Designing a minibinder against a bacterial SCP orthologue domain

The starting design is a helical minibinder of 82 residues with no reliably predicted position on its target, an SCP orthologue domain-containing protein from Mycobacteriales (the sequence may be one domain of it). All structures and binding effects here are model predictions, so experiments might show otherwise.

Target sequence: MASRRSADPAKTLEAVSAVADWLRDPQRESPARAQLAEAVRLTARTLAAVAPGASVEVRVPPFVAVQCISGPKHTRGTPPNVVETDARTWLLLATGLLDIADAGASVQMSGSRAAEVAHWLPVVRIDP

Starting binder: SELKEKLREHAEDALEDYIDAEEIDKIASDLAEEVEARGGNVSEEEFEKLFRKVMRKNGYTGVSDYFLNAVAKYVFEQVLAQ

A model of the two together, with the target as the first chain:
């Protein structure tokens, strides 16, 4: 089953581009909440679309949670594999500006399959 | 109710990619009932506790307090603050 909401690639790139200067330099003015929310949601939806499934849950509170990656399905709300990040860390991973191997404690992962999310990143490319 | 619809709208913003629309509607209804039972006037801390209670009642027992509190804070700020 494809993601319940797919993300338009052009709109996703546009949303990420609107916050890209801040992603490259956090001392720049922070994005408006709506801009941040849109970028986070569209990139997470892109991950869910390119890696459909319910084996891993990616959470970027308070903006979005998606399920992704094929494998055994678990009862709703209790998946065994979780990746949880703040919004800026998620966007850095989603754009390739940060390799998940270098994210350290900024990414909380639990479950043996959570790290598989790295196979599907980045979901959108921007220039460093 | 108007409260329920506002709660549903903002819970949907955070949860629509995770939870089916029918379940979000039920969660919003349960939240509205809890808030109305308290006179429509709850603190952010009270709302966070209610939000966790309602989410767990609806089967979401494996979701961290950190995630639930962050979503609850957002919904509170949009619907109940001021």
């Amino acid at each position: 089953m494809a993601s319940r909401r797919s993300a338009d690639p052009a709109k996703t790139l546009e949303a990420v581009s609107a916050v890209a200067d801040w992603l490259r330099d956090p001392q720049r003015e922070s994005p408006a909440r709506a801009q941040l929310a849109e970028a986070v949601r569209l990139t997470a939806r892109t991950l869910a679309a390119v890696a459909p499934g319910a084996s891993v849950e990616v959470r970027v509170p308070p903006f979005v949670a998606v399920q992704c990656i094929s494998g055994p399905k678990h009862t709703r709300g209790t998946p065994p594999n979780v990746v949880e990040t703040d919004a800026r860390t998620w966007l850095l991973l989603a754009t390739g500006l940060l390799d998940i191997a270098d994210a350290g404690a900024s990414v909380q992962m639990s479950g043996s399959r959570a790290a598989e999310v790295a196979h599907w990143l980045p979901v959108v490319r921007i220039d460093p | 109710s108007e409260l329920k619809e506002k709660l549903r709208e903002h819970a949907e913003d955070a949860l629509e990619d995770y939870i089916d629309a029918e379940e979000i509607d039920k969660i919003a209804s349960d939240l509205a009932e809890e808030v109305e039972a308290r006179g429509g006037n709850v603190s952010e801390e009270e709302f966070e506790k209610l939000f966790r209670k309602v989410m767990r009642k609806n089967g979401y027992t494996g979701v961290s307090d950190y995630f639930l509190n962050a979503v609850a804070k957002y919904v509170f700020e949009q619907v109940l603050a001021q």

Each round makes substitutions in the parent sequence, the best binder so far.

Does the E23M, V63I variant improve binding to the target? No, it is a predicted regression. Helix 2 loses a charge and a loop side chain grows, but neither design settles on the target, so contacts cannot explain the difference.

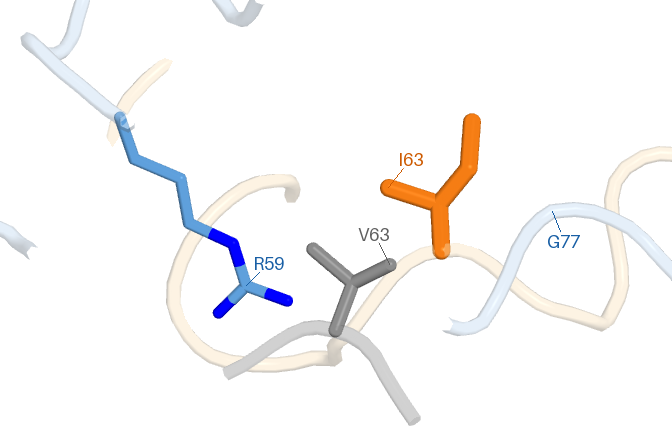
V63I is shown with target Arg59 and Gly77, with the old side chain gray, the new one orange and target residues blue. The close-ups each come from a single predicted structure, whose polar contacts are dashed; the description keeps to bonds found in a majority of the models.

Is the A11L, A14S version a better binder than the parent sequence? Yes, it is predicted to be far better, and both substitutions carry forward. The binder now has a defined pose. In helix 1, Ser14 hydrogen-bonds to the backbone of target Pro62, which alanine's methyl group cannot do. Leu11 makes no lasting target contact, though it may share the credit.

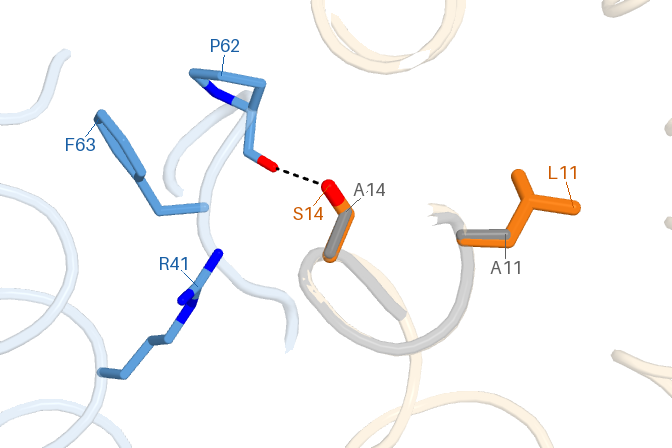
A14S and A11L are shown with target Arg41, Pro62 and Phe63.

True or false: the Y18V, Q78E variant would outperform the parent sequence. True, it is expected to, and it becomes the new parent sequence. Loop residue Tyr18 hydrogen-bonds to target Glu57, whereas the smaller Val18 lies against the target strand at Ala65, Val66 and Gln67. In helix 4, Glu78 replaces an unengaged glutamine and forms a salt bridge with target Arg33. Either gain could outweigh the contacts lost elsewhere.

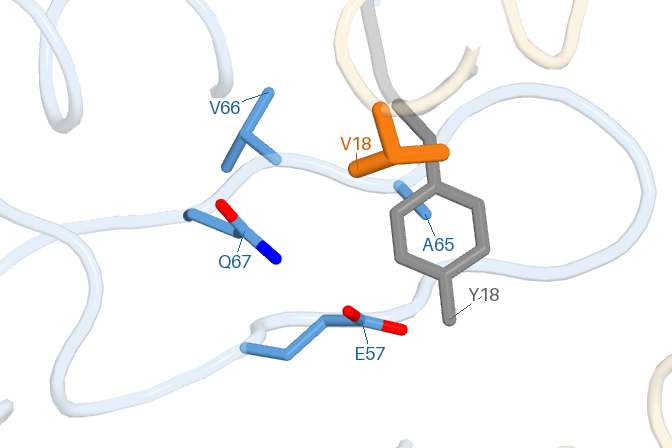
Y18V is shown with target Glu57, Ala65, Val66 and Gln67.

Do E12S, S14D and E16I together improve binding? No, the prediction is a large regression, with no dependable pose left. Position 12 has no regular target partner in the parent sequence, but Ser14 bonds to target Pro62 and Glu16 pairs with target Arg45. Aspartate cannot donate serine's hydrogen bond and isoleucine cannot form a salt bridge, which may explain the loss.

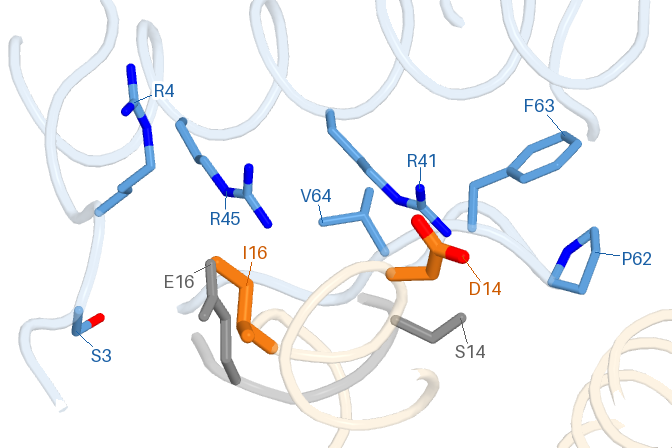
S14D and E16I are laid onto the earlier pose, with target residues including Arg41, Arg45 and Pro62.

Is the V18I, Y74Q version the better binder? No, it is modelled as poorer. Ile18 keeps valine's contacts and also reaches target Glu57. In helix 4, Gln74 still meets target Pro62 but loses tyrosine's packing against target Arg33, so the missing ring is a plausible cause.

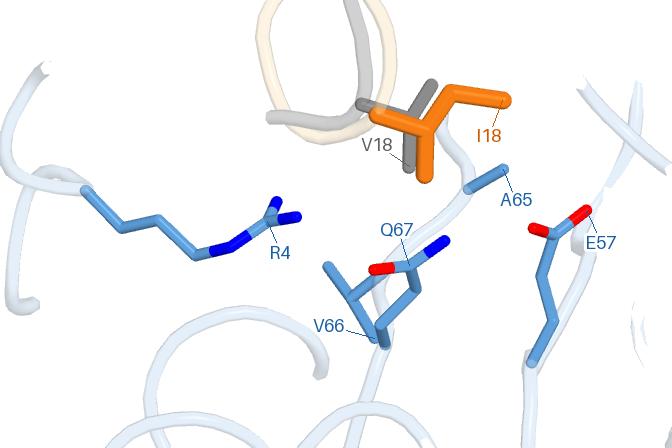
V18I is shown with target Arg4, Glu57, Ala65, Val66 and Gln67.

True or false: V18Y, T61I and E78Q would beat the parent sequence. False, the variant is predicted to fall far short. Tyr18 regains target Glu57 but gives up target Val66 and Gln67, while Ile61, in a loop, only grazes target Gly77. Neutral Gln78 loses the salt bridge to target Arg33, and binder Glu77 loses its own, probably adding to the cost.

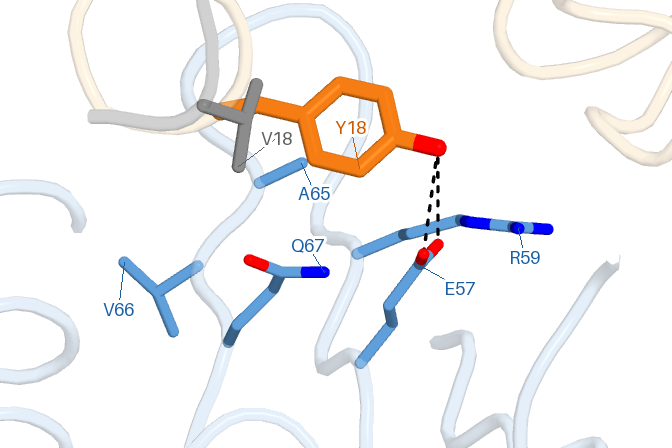
V18Y is shown with target Glu57, Arg59, Ala65, Val66 and Gln67.

Does the S14A, E78Q variant represent an improvement? No, it is a large computed regression. Ala14 keeps the backbone hydrogen bond to target Ala65 but has no hydroxyl to offer target Pro62. Gln78 again lets go of target Arg33. Two small chemical changes thus remove polar links from separate helices.

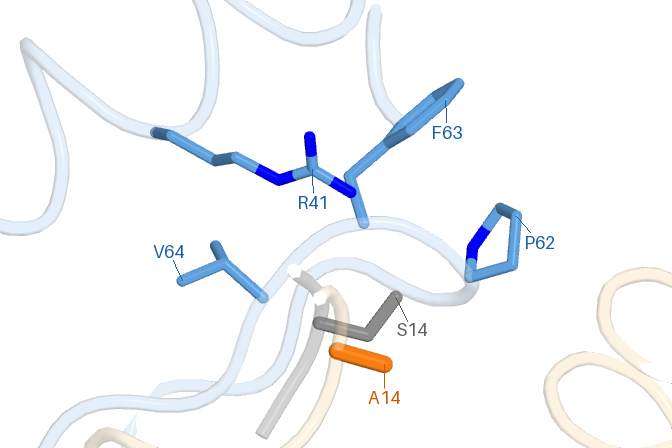
S14A is shown with target Arg41, Pro62, Phe63 and Val64.

Does the D17N, F67L, Y74Q version bind better than the parent sequence? No, it is expected to bind far worse, and it sits differently. Asn17 trades aspartate's salt bridge with target Arg45 for hydrogen bonds to the target backbone at Ala48, Gly53 and Gln67. Position 67 moves from target Arg59 and Pro61 to the strand around Val66, and Gln74 shifts to target Arg41 and Arg45. The charge and two rings may together help hold the earlier pose.

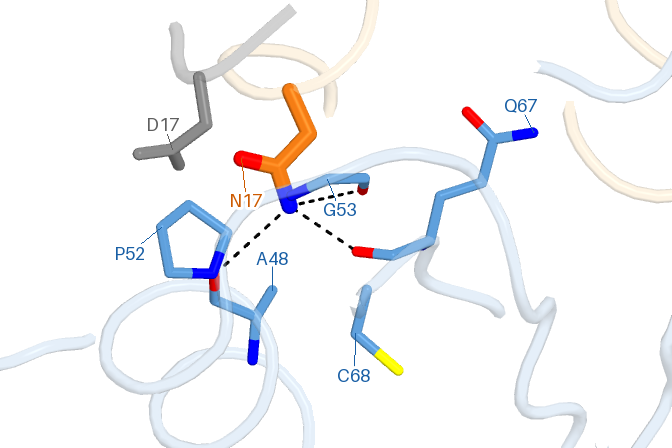
D17N is shown with target Ala48, Gly53 and Gln67, with the old binder laid onto the new pose.

True or false: the I19M, E78Q variant would outperform the parent sequence. False, it is predicted to underperform. Loop residue 19, previously unengaged, now brushes target Arg76, while Gln78 keeps only a faint contact with target Arg33. The drop is smaller than when E78Q accompanies S14A, suggesting that Ser14 matters in itself.

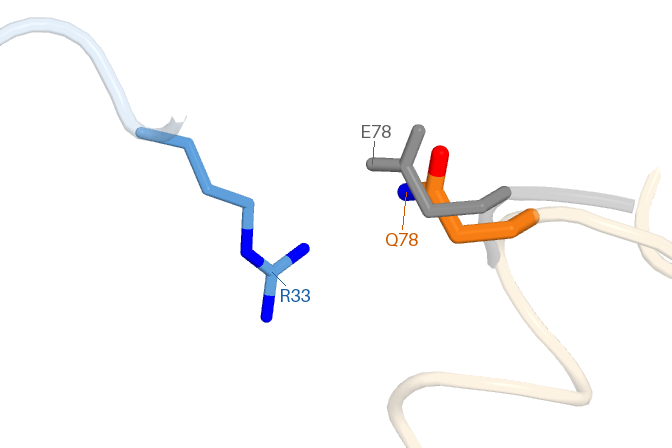
E78Q is shown with target Arg33.

Do Y66F and Y74A improve binding? No, modelled binding falls sharply. Without its hydroxyl, residue 66 in helix 4 only skims target Glu84 and Pro61. Ala74 still touches target Pro62 but no longer Arg33, and binder Glu77 loses its salt bridge. The Tyr74 ring may help position that arginine for the binder's acids.

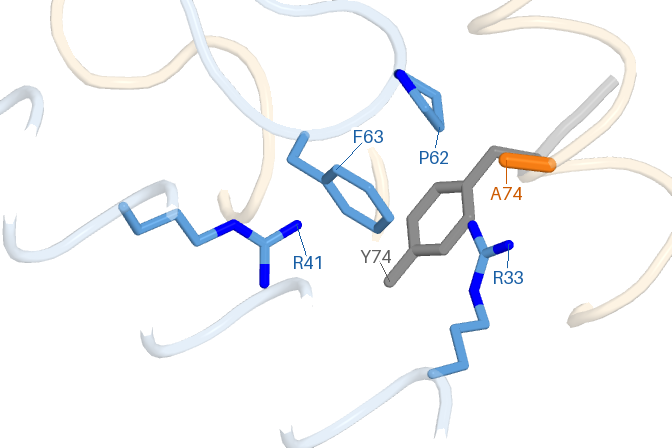
Y74A is shown with target Arg33, Arg41, Pro62 and Phe63.

Is the D17W, V18Q version a better binder? No, it is predicted to be much poorer, and its placement becomes uncertain. Bulky tryptophan removes the charge that pairs with target Arg45, and polar glutamine replaces the valine resting on the target strand. Both changes plausibly unseat this loop.

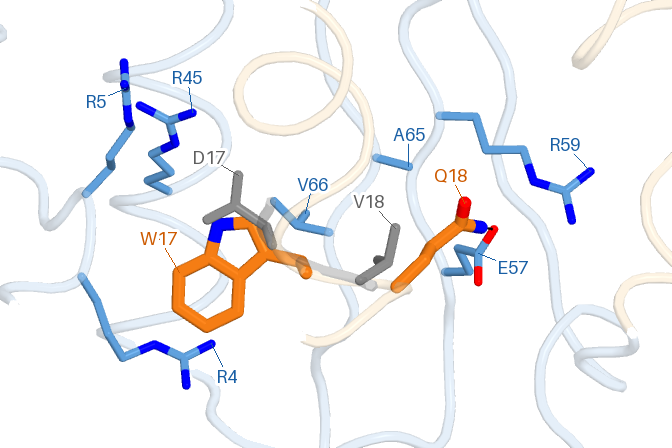
D17W and V18Q are shown with target residues including Arg45, Ala65 and Val66.

True or false: E12D with E77Q would beat the parent sequence. False, the pair is expected to do worse. Asp12 gains a salt bridge to target Arg4, while Gln77 exchanges one with target Arg33 for a hydrogen bond. The new charge pair apparently fails to make up for the old.

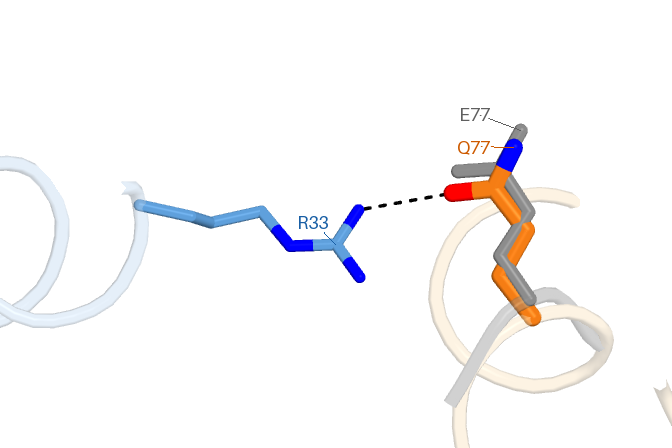
E77Q is shown with target Arg33.

Is the S64T, E78D variant an improvement? No, it is a predicted regression. Loop residue Thr64 stays near target Glu84 but loses serine's light contact with target Arg59. Asp78 retains the bridge to target Arg33, so the contacts explain little. Aspartate's shorter reach or threonine's branching could be responsible.

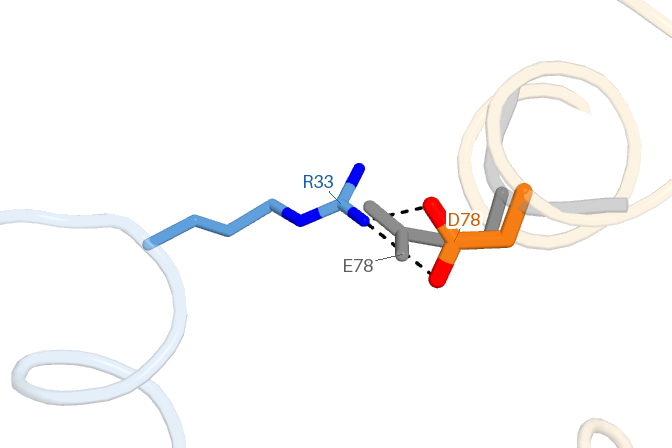
E78D is shown with target Arg33.

Does the E33A, E48Q, V63L version bind better than the parent sequence? Yes, it is computed to be better, and all three substitutions are kept. Binder positions 33 and 48 have no consistent target contact before or after. Val63 grazes only target Arg59, whereas the longer Leu63 also brushes target Glu57 and Gly77, and binder Val71 now rests on target Pro62. This round cannot separate the contributions.

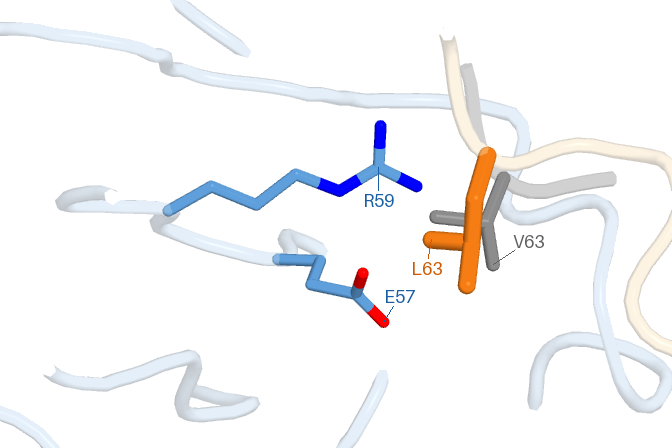
V63L is shown with target Glu57 and Arg59.

True or false: the D20P, V71L variant would outperform the parent sequence. True, it is predicted to, and both substitutions carry forward. Position 20 stays unengaged, and Leu71 touches target Pro62 more lightly than valine does. The gains appear in helix 1, where Asp13's backbone hydrogen-bonds to target Arg45, and Ser14 to target Arg41 and the Phe63 backbone. Proline may stiffen the loop, or leucine may adjust how the helices sit.

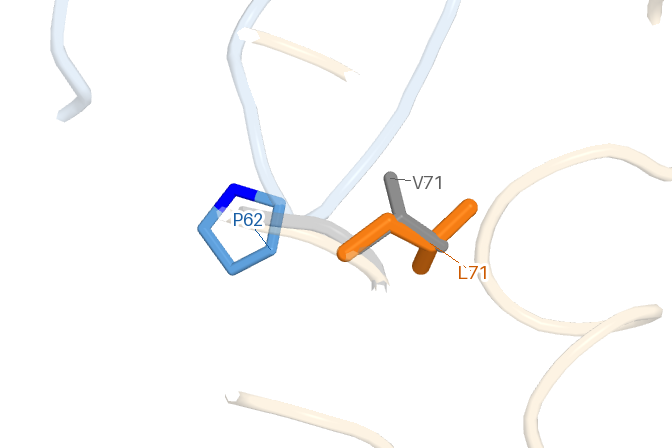
V71L is shown with target Pro62.

Do S64R and E77Q improve binding? No, they give a modelled regression. Ser64's hydrogen bond to target Glu84 gives way to glancing contacts with target Arg59, Glu84 and Gln108. Gln77 again forfeits a salt bridge to target Arg33, and binder Phe67 lifts off target Val64 and Ala65. Any of these losses could contribute.

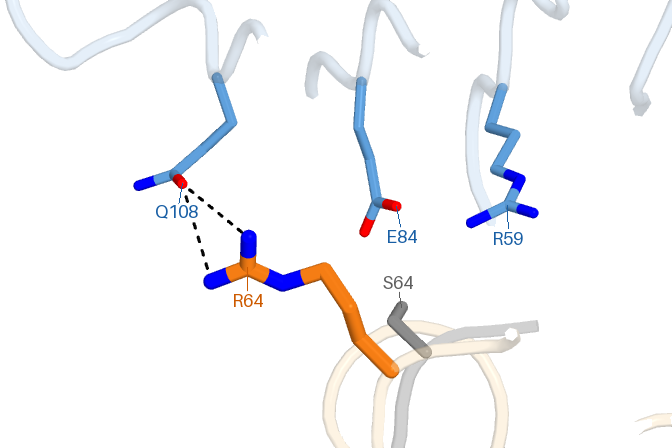
S64R is shown with target Arg59, Glu84 and Gln108.

The best design overall carries A11L, A14S, Y18V, D20P, E33A, E48Q, V63L, V71L and Q78E. It has a confidently modelled interface and is predicted to bind far better than the start.

Final binder: SELKEKLREHLEDSLEDVIPAEEIDKIASDLAAEVEARGGNVSEEEFQKLFRKVMRKNGYTGLSDYFLNALAKYVFEEVLAQ

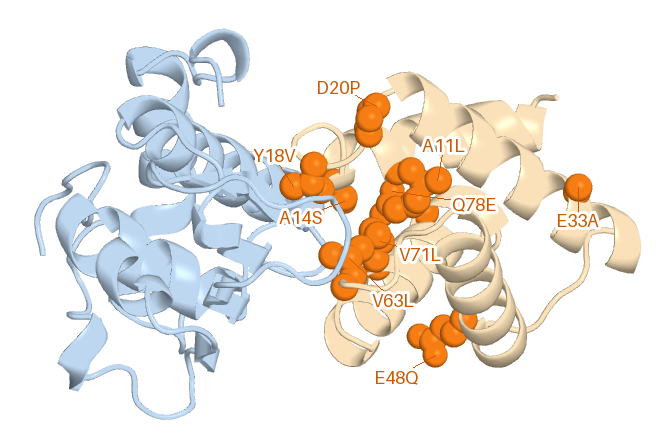
The final complex is shown with the target pale blue, the binder pale orange and side chains that differ from the start as orange spheres.

The predictions favor a binder that meets this target's arginines with acids: Glu16 and Asp17 for target Arg45, Glu77 and Glu78 for target Arg33, and Glu23 for target Arg76. They favor small serines at binder position 14, bonding to the target backbone at Pro62 and Phe63, and at 64, bonding to target Glu84. Packing comes from compact Val18 on target Ala65 and Val66, Leu63 on target Arg59, and the rings of Phe67 and Tyr74 around target Pro61 and Pro62.

Because the substitutions come in groups, these preferences are inferences. With that caution, the predictions argue against neutralizing the interface acids, replacing Ser14, enlarging residues 18 or 64, or removing the aromatic rings from helix 4.